A methionine on a beta strand lies amid this binding site, with a cluster of glutamates and a partly hydrophobic helix nearby. The target is a bacterial HicB-like antitoxin domain-containing protein, and the binder is a nanobody.

Target: MHLTIEIEQEEDGRWLTEVPEIPGVMAYGKHREEAILKVQILTLRVLADKLEHGEVPFDVDTLFSVAAMGLN

Starting nanobody: EVQLVESGGGLVQAGGSLRLSCAASGFTLRYSAMGWYRQAPGKQRVVVASIFTFGSTFYPDSVKGRFTISRDNAKNTVYLQMNSLKPEDTAVYYCAKRLSKRSETYHWGQGTQVTVSS

Structure prediction before any mutation:
Amino acid sequence: MHLTIEIEQEEDGRWLTEVPEIPGVMAYGKHREEAILKVQILTLRVLADKLEHGEVPFDVDTLFSVAAMGLN
Amino acid sequence: EVQLVESGGGLVQAGGSLRLSCAASGFTLRYSAMGWYRQAPGKQRVVVASIFTFGSTFYPDSVKGRFTISRDNAKNTVYLQMNSLKPEDTAVYYCAKRLSKRSETYHWGQGTQVTVSS
């Protein structure tokens, strides 16, 4: 499923990224690419943390399909 | 649920130091953007320190060099070390979890009073 990265340059030149679908997920970078990468990393860490603590986010279940491997 | 409980406020003489604590529950502090804010009587609540997950911090010029935000992820606690306190630092201090920087939305603690006597 699709998550949105909102990006903006602050007055001091830093780049701010946020993922609005997951409140509190935001990061700064010196350049656009760094800010995008950091917020992507943070998103994955937050989703993993929520799963470990039994807080299954609505959209995580749509990221995977469970398939049984045939042996015969 | 998210809960933030501030402690460590009190009365201190000008030039003194104080450390505020914010015990967090209902979320993992390590992955959160956190801040300290203050509100003097009749004034707007303003930021005095922010900390982001990748180590970025922000301080307004009025407190830069005197205040330090830090966190202990194992204790799920955020701190504000306040040094060289001035009477103008007198305010209620709030811990906050930042939900969005662009829209300035927060989850707030209850606040702790800091009073700096001249």

All structures and binding outcomes here are computed, and none has been checked by experiment. Numbering runs sequentially along each chain. Mutations are always in the binder, and each variant is compared with the baseline, the best design so far.

## Variant 1

Problem: With F54Q, R98I, S100V and K101V, is predicted binding up, down or flat?

Solution: Far down. In the baseline, binder Phe54 rests against target Ala27, Lys38, Ile41 and Leu42, while Ser100 and Lys101 in CDR3 bond to target Glu18 and Glu10. Valine side chains cannot make those bonds, but the variant has no reliable pose, and no single mutation can be blamed.

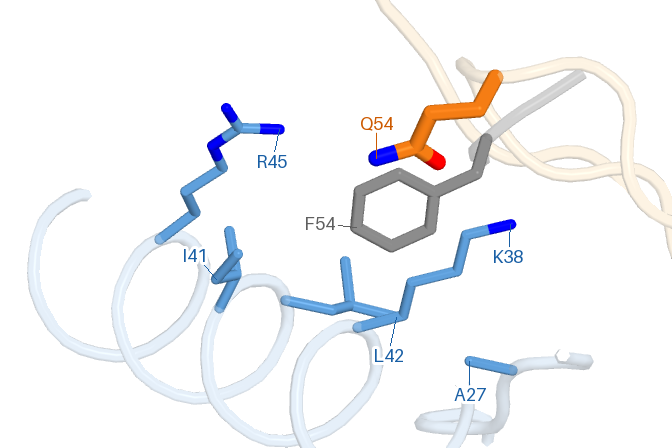
F54Q beside target Lys38, Ile41 and Leu42, with the old side chain gray, the new one orange and target residues blue. Dashes in these pictures mark polar contacts in a single prediction; the discussion ignores those that don't recur across predictions.

## Variant 2

Problem: Should I expect T28S, Y31F, L99Y and K101R to boost binding?

Solution: No, expect about the same. Binder Ser28 loses threonine's hydrogen bond to target Asp49, while binder Tyr99 adds contact with target Pro23. The binder's Phe31 keeps the same helix contacts, and its Arg101 still pairs with target Glu10.

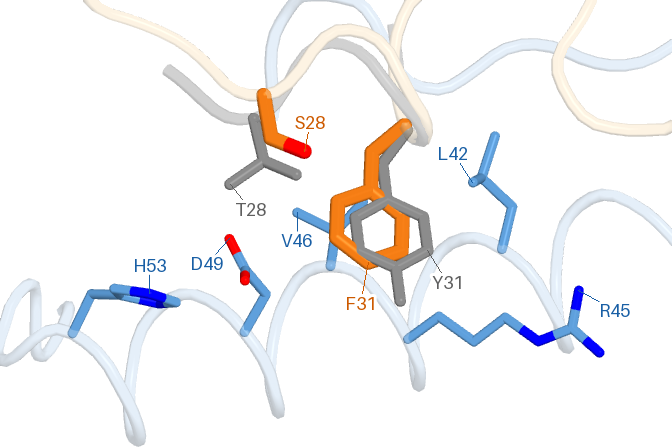
Y31F and T28S near target Leu42, Arg45, Val46 and Asp49.

## Variant 3

Problem: Does S103R make this a better binder in the prediction?

Solution: Yes, and it becomes the baseline. Ser103 in CDR3 has no stable partner, whereas arginine forms salt bridges with target Glu6 and Glu18. Positive charge probably suits this acidic patch, although binder Phe54 loses touch with target Ile41.

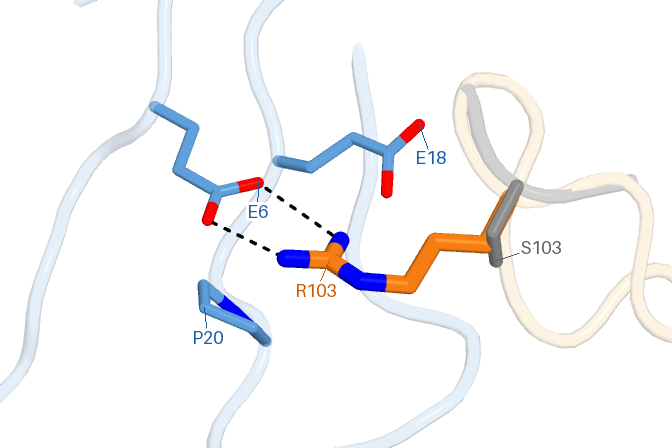
S103R with target Glu6, Glu18 and Pro20.

## Variant 4

Problem: Should I expect Y31L to leave binding intact, or change it?

Solution: Expect a change for the better, which is carried forward. Leu31 in CDR1 meets target Leu42, Arg45, Val46 and Asp49, just as tyrosine does, and binder Phe54 regains target Ile41. The smaller hydrophobic side chain may fit the helix better, though the contacts alone do not establish why.

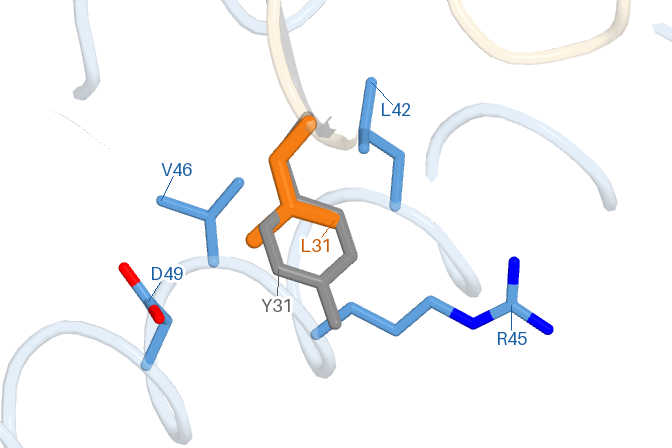
Y31L against target Leu42, Arg45, Val46 and Asp49.

## Variant 5

Problem: Do L31E, A33M, R98W and S100K send computed binding up, down or nowhere?

Solution: Sharply down, with no dependable pose. Binder Glu31 would put negative charge beside target Asp49, and the bulky Met33 and Trp98 of the binder might crowd target Met26. These possible causes cannot be separated.

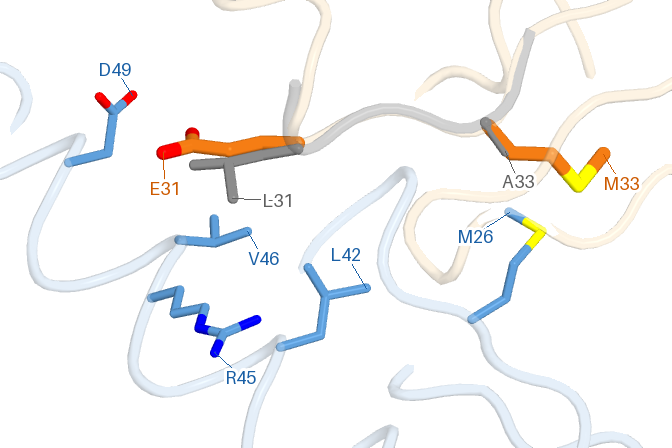
L31E and A33M laid onto the baseline pose, near target Met26, Leu42 and Asp49.

## Variant 6

Problem: Is F54L likely to boost predicted binding?

Solution: No, expect a steep decline. Leu54 in CDR2 keeps target Leu42 but trades Ala27, Lys38 and Ile41 for Arg45 and Val46. The pose shifts, and binder Arg30 replaces Thr28 as a partner of target Asp49. The aromatic ring seems to hold the nanobody in place.

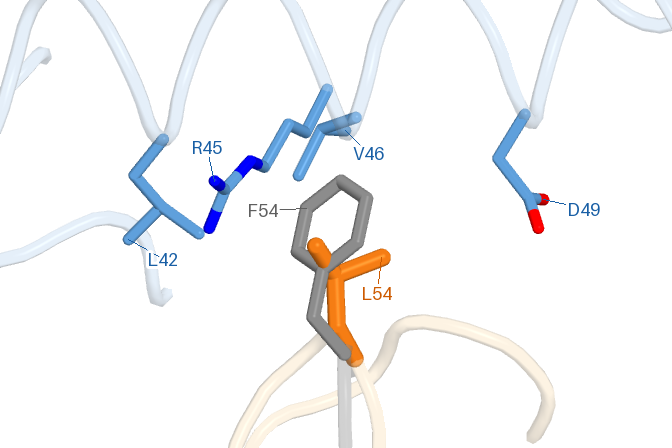
F54L, with the old binder laid onto the new pose, near target Leu42, Arg45 and Val46.

## Variant 7

Problem: Does T57Q make a better binder, as modelled?

Solution: No, it is much the same. Neither threonine nor glutamine at this CDR2 position makes lasting contact with the target.

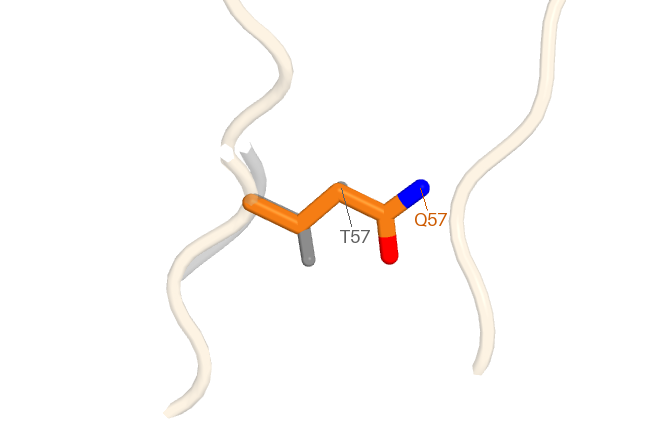
T57Q, with no target residue close enough to draw.

## Variant 8

Problem: Is L31N expected to leave binding intact, or change it?

Solution: Expect a large change for the worse. Binder Asn31 gives up leucine's packing along the helix for hydrogen bonds to target Asp49 and Glu55. The binder's Thr28 and Ala33 also lose their contacts. Polar bonds apparently cannot replace a hydrophobic fit here.

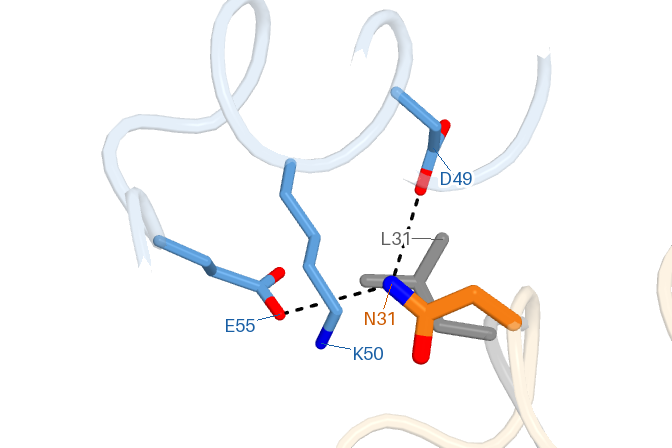
L31N, with the old binder laid onto the new pose, near target Asp49, Lys50 and Glu55.

## Variant 9

Problem: Up, down or flat: how do A33V, F52Y, R98I and R102A affect predicted binding?

Solution: Up, and all four join the baseline. Binder Tyr52 adds target Leu16 to its Met26 and Tyr28 contacts, while binder Val33 and Ile98 stay on Met26. New hydrogen bonds link binder Thr57 and Lys101 to target Arg14 and Tyr28. The gain comes despite losing binder Arg102's salt bridges to target Glu6 and Glu8, along with some helix packing. No one mutation can claim the credit.

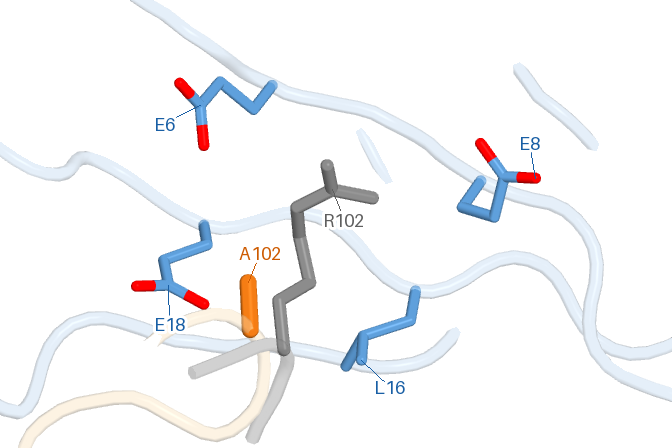
R102A with target Glu6, Glu8, Leu16 and Glu18.

## Variant 10

Problem: Should I expect a boost in binding from V33I, Y52F, S56D and S100F?

Solution: No, expect a large decline. Binder Phe100 swaps serine's hydrogen bond to target Glu18 for contact with target Pro20, Ile22 and Pro23. Binder Arg103 also loses Glu18, and binder Ile98 leaves target Met26. Together these losses may outweigh a new salt bridge from binder Asp56 to target Lys38.

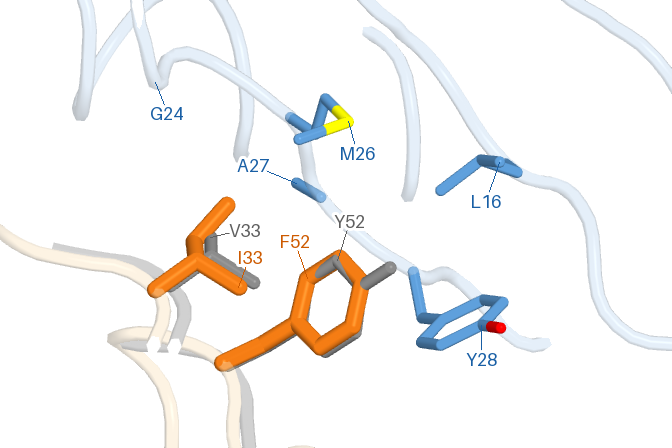
Y52F and V33I near target Leu16, Met26 and Tyr28.

## Variant 11

Problem: Is V33I alone predicted to make a better binder?

Solution: No, a worse one. Ile33 in CDR1 still touches target Met26, but binder Tyr52 loses target Leu16 and Met26, and binder Ser56 loses target Tyr28. The extra carbon probably crowds CDR2.

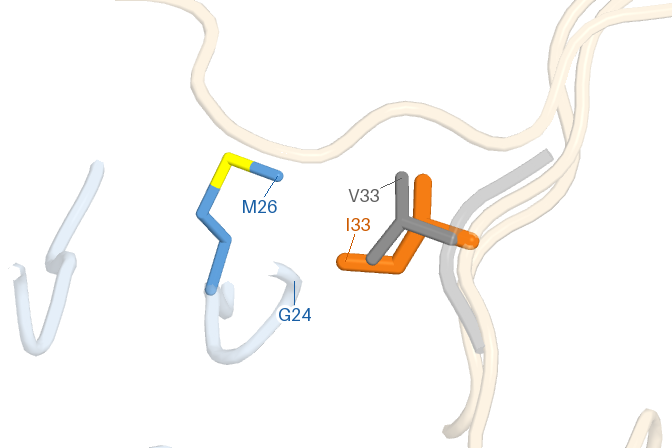
V33I beside target Gly24 and Met26.

## Variant 12

Problem: Do F54G, I98V, L99I and S100I leave modelled binding intact, or change it?

Solution: They change it greatly for the worse, and no trustworthy pose emerges. Removing the binder's Phe54 ring and Ser100 hydroxyl plausibly costs both helix packing and a bond to target Glu18, though neither effect is isolated here.

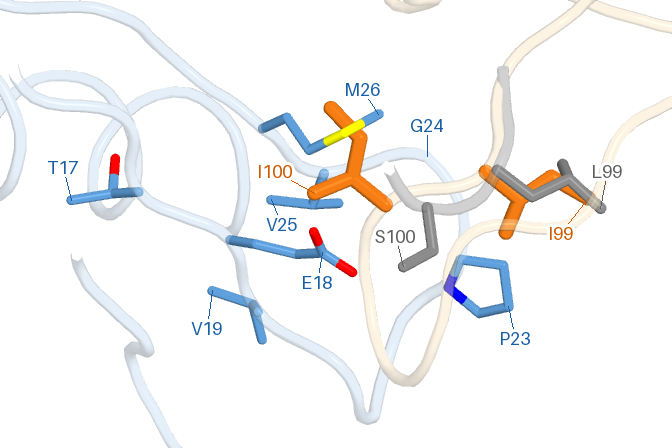
L99I and S100I laid onto the baseline pose, near target Glu18, Pro23 and Gly24.

## Variant 13

Problem: With Y52G, is computed binding up, down or flat?

Solution: Down. Glycine cannot cover target Leu16, Met26 and Tyr28 as the ring does, and nearby binder Ser56 and Thr57 lose their contacts too. New contacts elsewhere, including binder Phe58 on target Arg14, appear not to compensate.

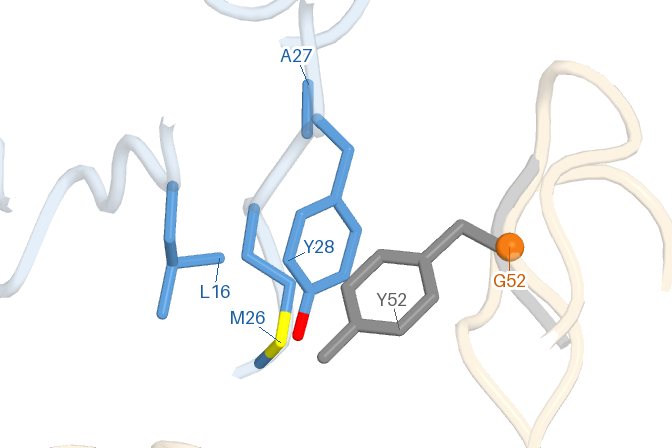
Y52G with target Leu16, Met26 and Tyr28.

## Variant 14

Problem: Should I expect T28R, Y52D, K101P and R103G to boost binding?

Solution: No, expect a decline. Binder Arg28 gains salt bridges to target Asp49 and Glu55, and binder Asp52 gains one to target Lys38. However, the ring over target Met26 disappears, as do CDR3's bridges to target Glu6, Glu10 and Glu18. The combined losses seem to dominate.

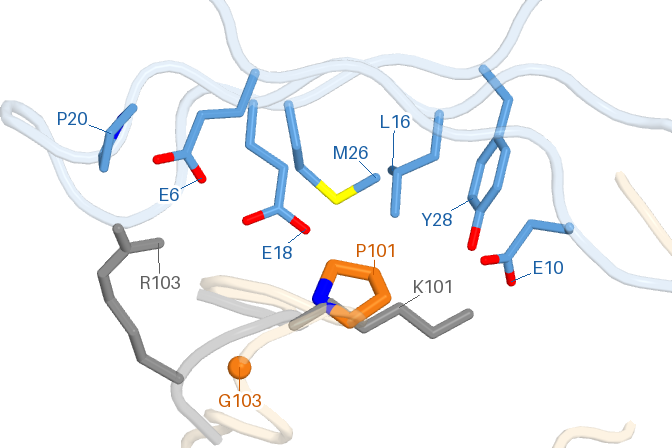
K101P and R103G near target Glu6, Glu10, Leu16 and Glu18.

## Variant 15

Problem: Does V33A make a better binder in the prediction?

Solution: No, it is hardly different, so the baseline keeps Val33. Alanine also reaches target Met26, which suggests that A33V contributes little to the gain in variant 9.

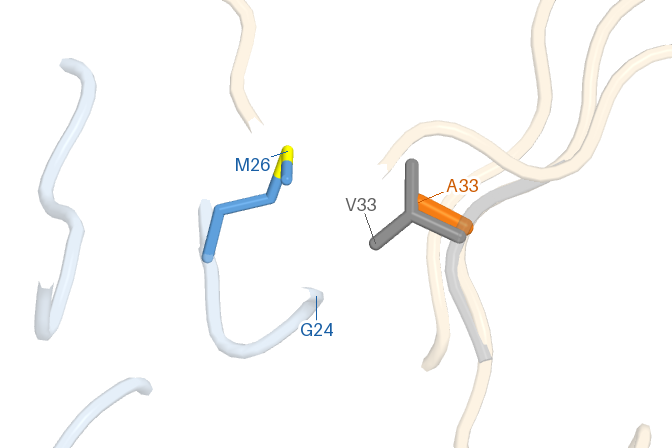
V33A beside target Gly24 and Met26.

## Variant 16

Problem: Should I expect K101H to leave binding intact, or change it?

Solution: Expect it to stay about intact, and the baseline stands. Binder His101 keeps target Leu16 and makes a backbone hydrogen bond with target Glu18, but lacks lysine's bonds to target Glu10 and Tyr28. The Glu10 salt bridge thus looks dispensable.

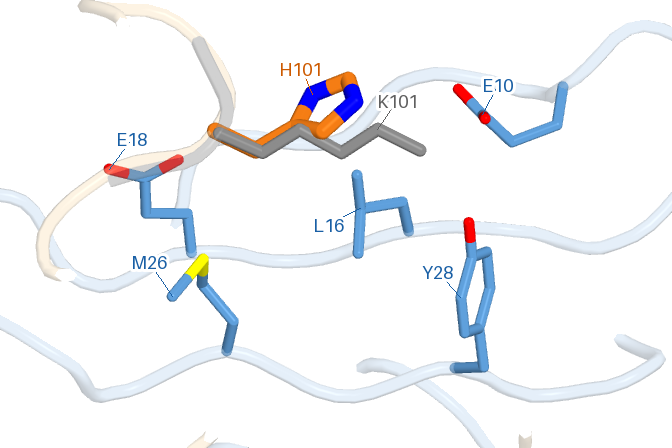
K101H with target Glu10, Leu16, Glu18 and Tyr28.

## Variant 17

Problem: Up, down or flat: what does R103K do to predicted binding?

Solution: Roughly flat, so arginine stays. Binder Lys103 does not sustain the salt bridges to target Glu6 and Glu18. Positive charge near that patch may therefore matter more than a fixed pairing.

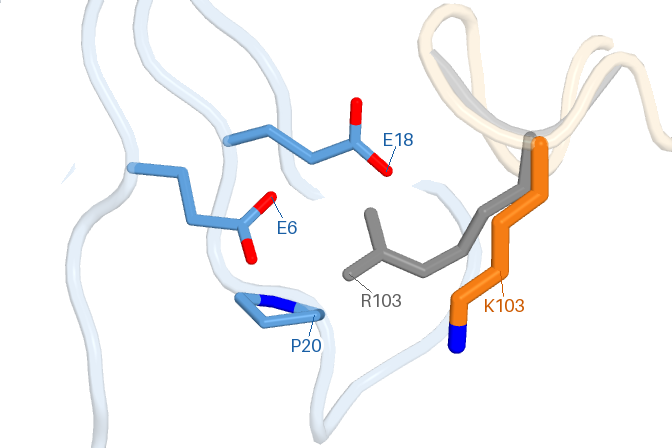
R103K with target Glu6, Glu18 and Pro20.

## What the target wants

Variant 9 is the best design overall, with predicted binding far better than the start. It carries Y31L, A33V, F52Y, R98I, R102A and S103R.

Final nanobody: EVQLVESGGGLVQAGGSLRLSCAASGFTLRLSVMGWYRQAPGKQRVVVASIYTFGSTFYPDSVKGRFTISRDNAKNTVYLQMNSLKPEDTAVYYCAKILSKARETYHWGQGTQVTVSS

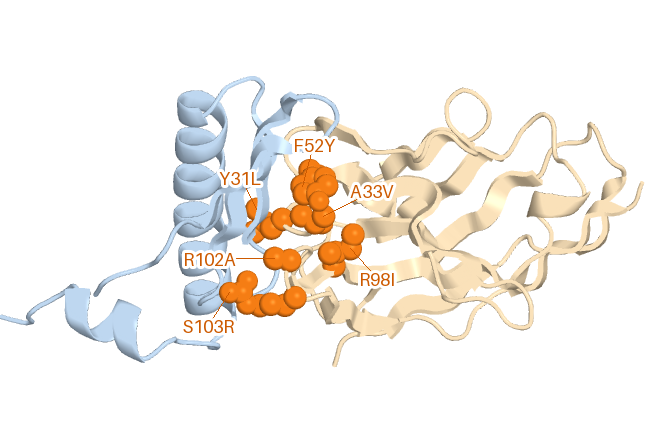
The final complex, with the target pale blue, the binder pale orange and side chains that differ from the start as orange spheres.

Against the target helix, the predictions favor leucine at binder position 31 and phenylalanine at 54. Around target Met26, they favor an aromatic ring at binder position 52 and a small side chain, alanine or valine, at 33. Near the target's glutamates, they favor arginine or lysine at binder position 103, while 101 accepts lysine or histidine. Binder Ser100 seems worth keeping, although it is only ever changed alongside other residues.

The predictions argue against a polar side chain at binder position 31, extra bulk at 33, and removing the ring at 52 or 54, even when new salt bridges or hydrogen bonds form in exchange.